The target was an L,D-TPase catalytic domain-containing protein from Acetobacteraceae.

Target sequence: MHDSTISALCGSGIDRPKPTGKTIDMIHAILSPESGCTAQLHCADRIFTAVIGTSGVTLHKREGDHATPAGTLLLRKVFYRADRIKRPEIGAAGPGGHCLSLEPISPRDGWCDDVEHADYNRQITLPHPARHELLWRDDHLYDIVVVLGYNDDPIIPGRGSAIFLHLQSPDRRPTEGCIALTEADLRNVLARGLVSIDVQPAG

Starting binder sequence: VTYDDLSPEEQARYARIFIAIRRRVKRRNGGRPPTGEQTILIEEIAARYAKQGRSSPEDLAEIVAEYDALQ

The predicted pose of the binder on its target:
């Protein structure tokens, strides 16, 4: 079978084949908060159930407020636990069929959440002196984890850090501000080539 | 004056001032981070002094005093 989109499929690390100049439609999802800490993620022809921060959605996020930021969040990069799960499929999107970067997580991967550090809201390599999250978690929440473009261009001290799209806990507990999907749903949206999530403000 | 009013040079000054005030507030909070209200005040003060080009150690003492006066 000849599939002209095979060269546009992502998932082979850094090497990203480019289609022959054709544009693939960009998939932009809309996240609609519900009562409580759930939300509907509208992606193409599907609706997925998401879990959001314990403080719901905010227009004015600050570090530590446990809220999911409203607005357009670009997908920047995908990490996964290659020791635990199969590589997720990443669909190509946009001009030239760009694919999100996909990398396995290592025990040395961290994310700086130290407001006072120059690396605030950036990926870091451990050991590192700044306060940080470990991306190599004991639970399964980051078996697939997507960096979302919140407070990253530019990075403003104190406005919040480490906003990801990741897996739900088995009991679907609220997040501390991230967006969470089931593994099946997260694999689905990545395979479709999701490029952004527009988080609607709470009604 | 807000962050969005600042040039890149002024944004760098803002970051230094913000962090300096935040450290002082955290020490006063027994090591806990600033509250939401405290953070908003720190942001407003940091943006104003950053716009004025004021970030010397002497300026930081005055900046902290201004924060204290508004508590």

All structures and binding outcomes described here were predicted computationally rather than measured.

## Variant 1: E43Q

The predicted effect of E43Q was strongly negative. Glu43, on the binder's second helix, had rested against target Arg62 and formed salt bridges with it and Arg159. With glutamine, the binder could not be placed reliably. Glutamine is similar in size but neutral, which suggested that the negative charge mattered here.

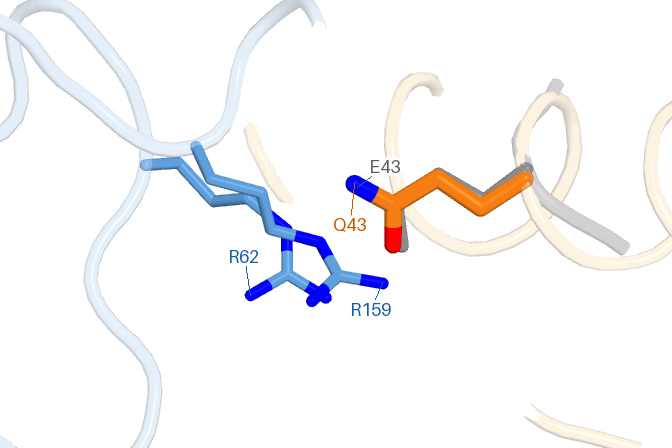
E43Q overlaid on the parent pose near target Arg62 and Arg159, with the old side chain gray, the new one orange and target residues blue. Only one of the repeated predictions is pictured each time, with dashes for its possible hydrogen bonds; only those that persist from model to model count as bonds in the text.

## Variant 2: F18W

F18W was predicted to be severely damaging. Phe18, on the binder's first helix, had lain against target Pro157 and Gly158, and the variant had no dependable binding arrangement. Proline and glycine offer a close surface for a flat ring, but tryptophan's fused rings may have been too bulky.

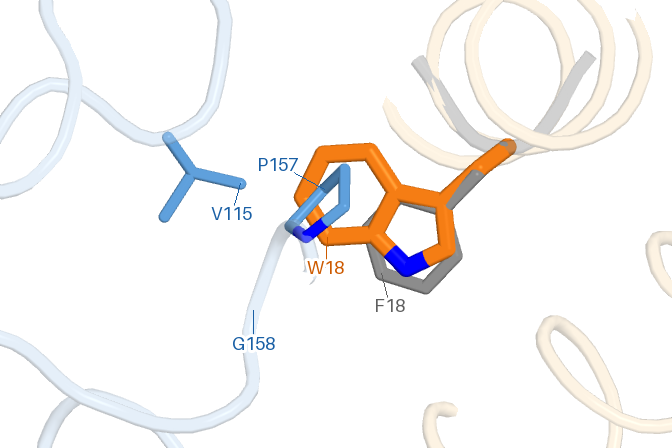
F18W overlaid on the parent pose beside target Val115, Pro157 and Gly158.

## Variant 3: Y3F

Y3F had a negative predicted effect. Tyr3, in the binder's N-terminal loop, had contacted target Ile156, and removing its hydroxyl left the placement uncertain. Phenylalanine should also suit an isoleucine neighbor, so that contact did not explain the loss.

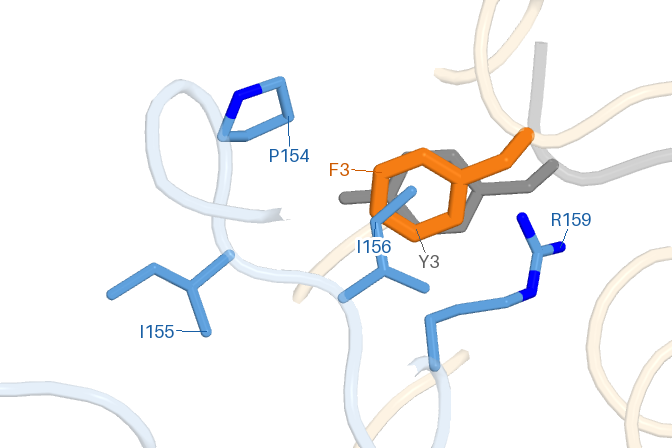
Y3F overlaid on the parent pose near target Pro154, Ile155, Ile156 and Arg159.

## Variant 4: E43R

For E43R, the prediction was strongly negative. No reliable complex emerged once the binder's acidic partner for target Arg62 and Arg159 became basic. Repulsion between arginines was a plausible cause, although E43Q had shown that neutralizing the position was already costly.

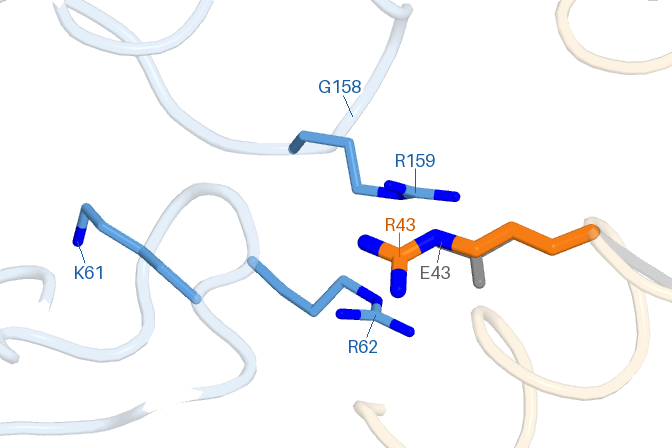
E43R overlaid on the parent pose near target Lys61, Arg62, Gly158 and Arg159.

## Variant 5: A12Q, F18M, K26R, E43V

Together, A12Q, F18M, K26R and E43V were predicted to be highly damaging. The binder lost its ring beside target Pro157 and its acid beside Arg62, and its position became uncertain. K26R preserved the charge that had paired with target Glu116, while binder Ala12 had made no consistent contact. Losing Glu43 may have sufficed, but no mutation was isolated.

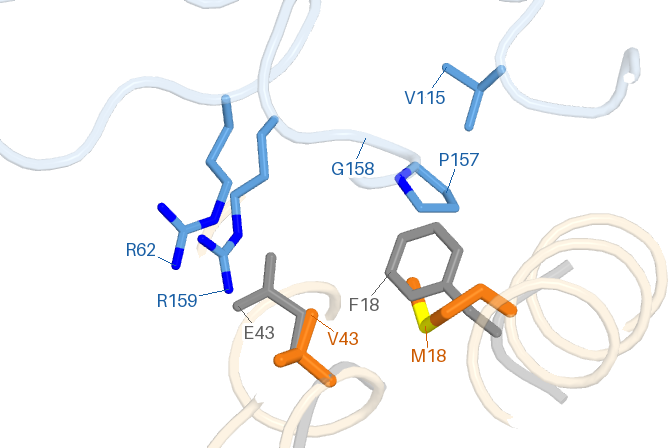
F18M and E43V overlaid on the parent pose near target Arg62, Val115, Pro157, Gly158 and Arg159.

## Variant 6: F18I, I19K, R22Y, R23N

The combination of F18I, I19K, R22Y and R23N had a strongly negative predicted effect. On the binder's first helix, Ile19 had contacted target Glu116, and Arg22 and Arg23 had formed salt bridges with it. Both arginines disappeared along with the ring at position 18, and no trustworthy pose remained. Individual contributions could not be separated.

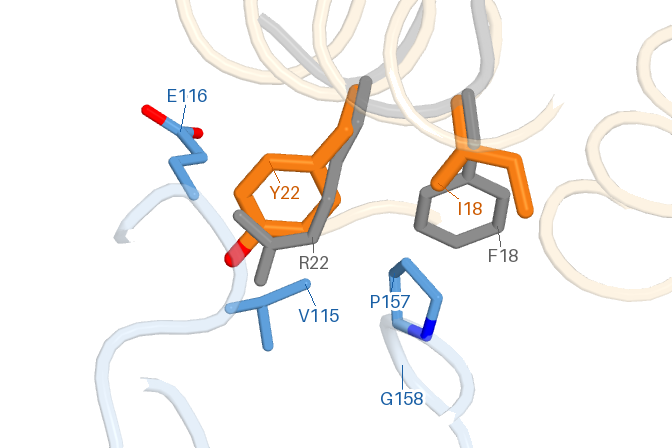
R22Y and F18I overlaid on the parent pose near target Val115, Glu116, Pro157 and Gly158.

## Variant 7: I19K

Alone, I19K was predicted to be severely damaging. Binder Ile19 had sat against target Glu116, so lysine might have seemed a natural partner, yet the binder found no settled placement. Complementary charge was apparently insufficient, and lysine may have replaced isoleucine's packing with nothing equally useful.

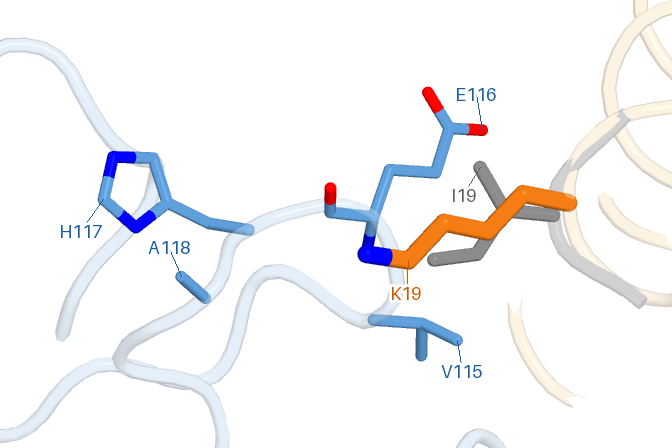
I19K overlaid on the parent pose beside target Val115, Glu116, His117 and Ala118.

## Variant 8: Y3R, Y14F, F18A, I40E

Y3R, Y14F, F18A and I40E gave a strongly negative prediction, with no dependable pose. Binder Tyr14 and Ile40 had only grazed target Ile156 and Arg62, respectively. Removing the binder's rings at positions 3 and 18, which had covered target Ile156 to Gly158, seemed a likelier cause, although this remained an inference.

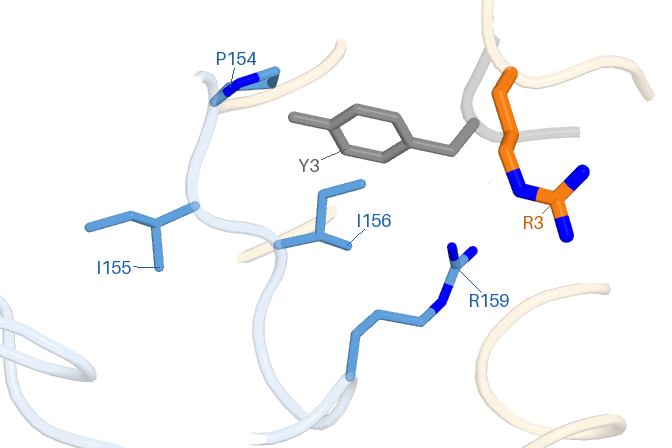
Y3R overlaid on the parent pose near target Pro154, Ile155, Ile156 and Arg159.

## Variant 9: A15F

The model predicted A15F to be highly damaging. Ala15, on the binder's first helix, had made only glancing contact with target Pro157. Phenylalanine left the complex poorly defined, perhaps because there was too little room for a ring.

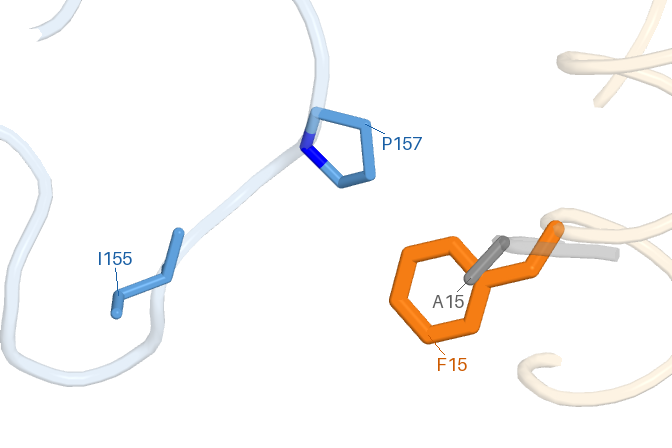
A15F beside target Ile155 and Pro157.

## Variant 10: F18Y

F18Y was predicted to be advantageous. Binder Tyr18 kept phenylalanine's contacts with target Pro157 and Gly158, consistent with a single aromatic ring suiting this surface. The contacts did not reveal why the added hydroxyl helped. Elsewhere, binder Glu43 lost its salt bridge to target Arg159 but retained Arg62, suggesting that the Arg159 pairing was dispensable. This variant became the parent sequence.

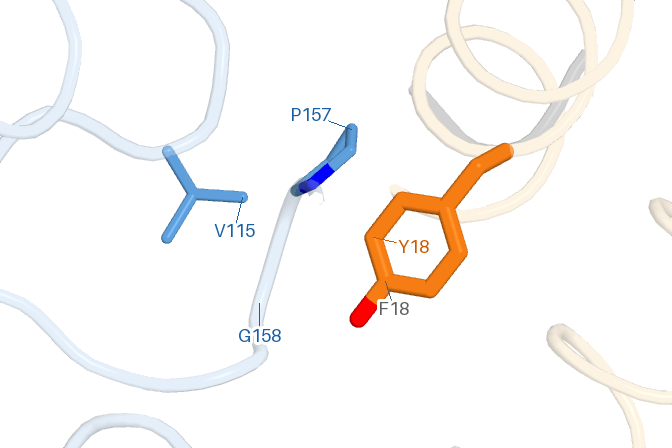
F18Y beside target Val115, Pro157 and Gly158.

## Variant 11: Y3Q, A15V, Y18F, R22N

Against the new parent sequence, the predicted effect of Y3Q, A15V, Y18F and R22N was strongly negative. The set reversed F18Y, removed the binder's ring beside target Ile156, enlarged Ala15 where it now met target Pro157, and shortened the side chain reaching target Val115 and Glu116. No reliable arrangement survived, and several of these mutations could have contributed.

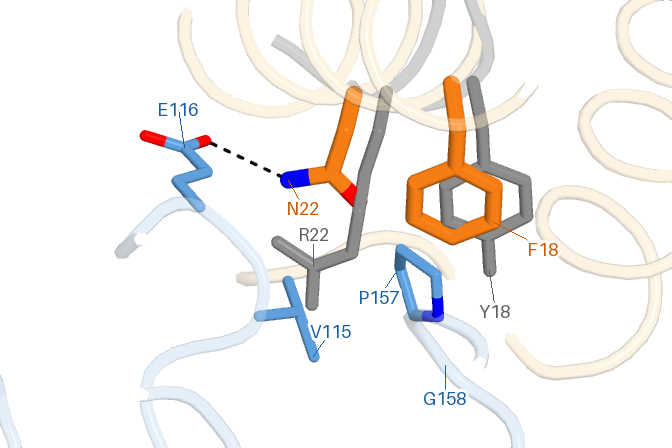
Y18F and R22N near target Val115, Glu116, Pro157 and Gly158.

## Variant 12: R22Y

R22Y on its own had a positive predicted effect. Binder Arg22 had contacted target Val115 and formed a salt bridge with Glu116, whereas Tyr22 lay against both. A broad ring over valine and the carbon portion of glutamate may have outweighed the lost bridge, especially with binder Arg23 and Lys26 still available to pair with the acid. The failure of variant 6 had therefore been a poor guide to this mutation. R22Y joined F18Y in the parent sequence.

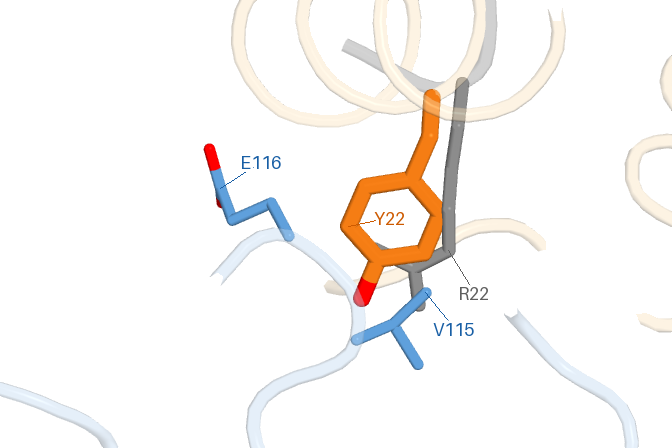
R22Y beside target Val115 and Glu116.

## Variant 13: Y3H, P33A, T39I, E43R

The set Y3H, P33A, T39I and E43R was predicted to be severely damaging. It altered binder Tyr3 beside target Ile156, Thr39 and Glu43 beside target Arg62, and Pro33, which had no lasting contact. The binding arrangement became uncertain. E43R had already fared badly alone, so little could be concluded about its companions.

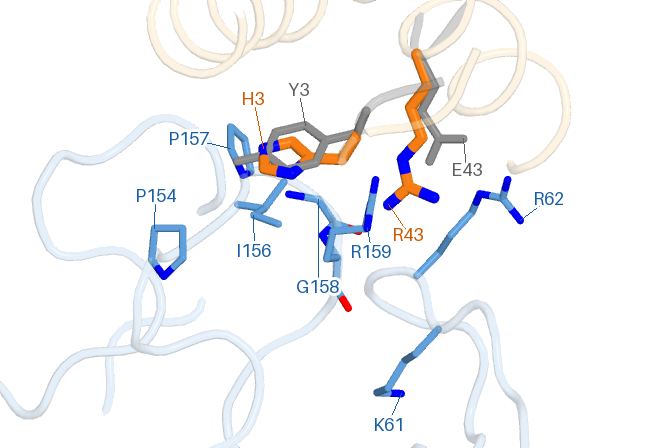
Y3H and E43R overlaid on the parent pose near target Lys61, Arg62, Pro154 and Ile156 to Arg159.

## Variant 14: Y3V, I19L, P33E, T39D

Y3V, I19L, P33E and T39D had a strongly negative predicted effect. Binder Val3 nevertheless contacted target Ile156 and Arg159, and Leu19 added target Val115 to its Glu116 contact. Binder Glu33, Asp39 and the unchanged Asp4 formed new salt bridges with target Arg131, Arg62 and Arg159, respectively, while binder Tyr14 settled against target Ile156. These gains left the outcome unexplained and showed that extra contacts did not guarantee a better prediction.

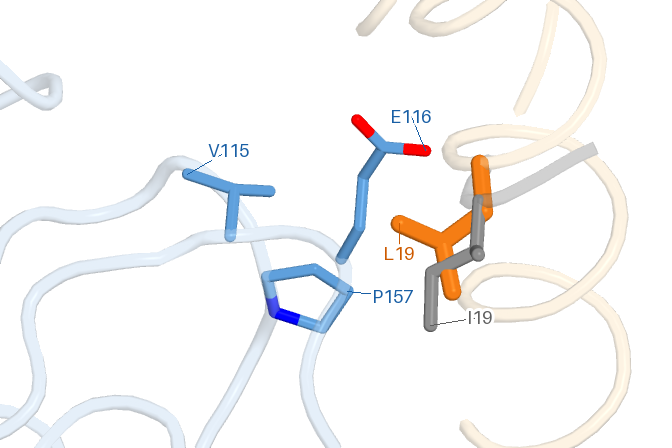
I19L beside target Val115, Glu116 and Pro157.

## Variant 15: I19R, P33I, G36H, T39Y

I19R, P33I, G36H and T39Y were jointly predicted to be advantageous and were carried forward. Binder Arg19 retained the contact with target Glu116 and added hydrogen bonds to the backbone of Val115 and His117. Arginine's branched end can donate hydrogen bonds over a wider span than lysine's amine, which might explain the contrast with I19K.

In the binder's loop between the helices, Ile33 reached target Gly64, where proline had made no steady contact. On the second helix, Tyr39 kept threonine's contact with target Arg62, extended onto Glu63 and hydrogen-bonded to its backbone. Binder His36, like the glycine before it, did not consistently touch the target. No single mutation could be credited.

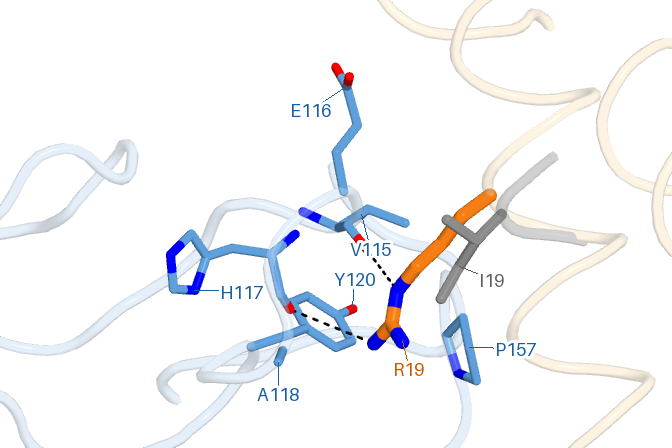
I19R beside target Val115, Glu116, His117, Ala118, Tyr120 and Pro157.

## Final design and target preferences

The best design carried F18Y, I19R, R22Y, P33I, G36H and T39Y. Its interface was modelled with confidence, and its predicted binding was far better than that of the starting binder.

Final binder sequence: VTYDDLSPEEQARYARIYRAIYRRVKRRNGGRIPTHEQYILIEEIAARYAKQGRSSPEDLAEIVAEYDALQ

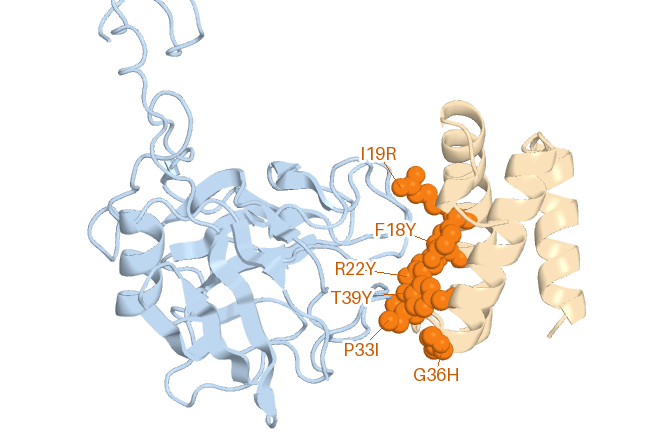
The final complex, with the target pale blue, the binder pale orange and side chains differing from the start shown as orange spheres.

The predictions favored a binder spanning three target loops. Along target Ile156 to Gly158, they favored tyrosines at binder positions 3 and 18 and a small alanine at 15, with Tyr18 also reaching target Val115 in the final complex. Around target Val115 to His117, they favored an aromatic ring at binder position 22, in a design that retained Arg23 and Lys26 as salt-bridge partners for Glu116. At target Arg62, they favored an acid, binder Glu43. Backbone hydrogen bonds from binder Arg19 and Tyr39, and Ile33 against target Gly64, were supported only as a group.

The binder changes that the predictions argued against were neutralizing or reversing the charge at 43, adding a bulky ring at 15, and placing tryptophan at 18, lysine at 19 or phenylalanine at 3. Overall, they favored well-fitted rings and backbone hydrogen bonds around a few retained charge pairs over simply adding salt bridges.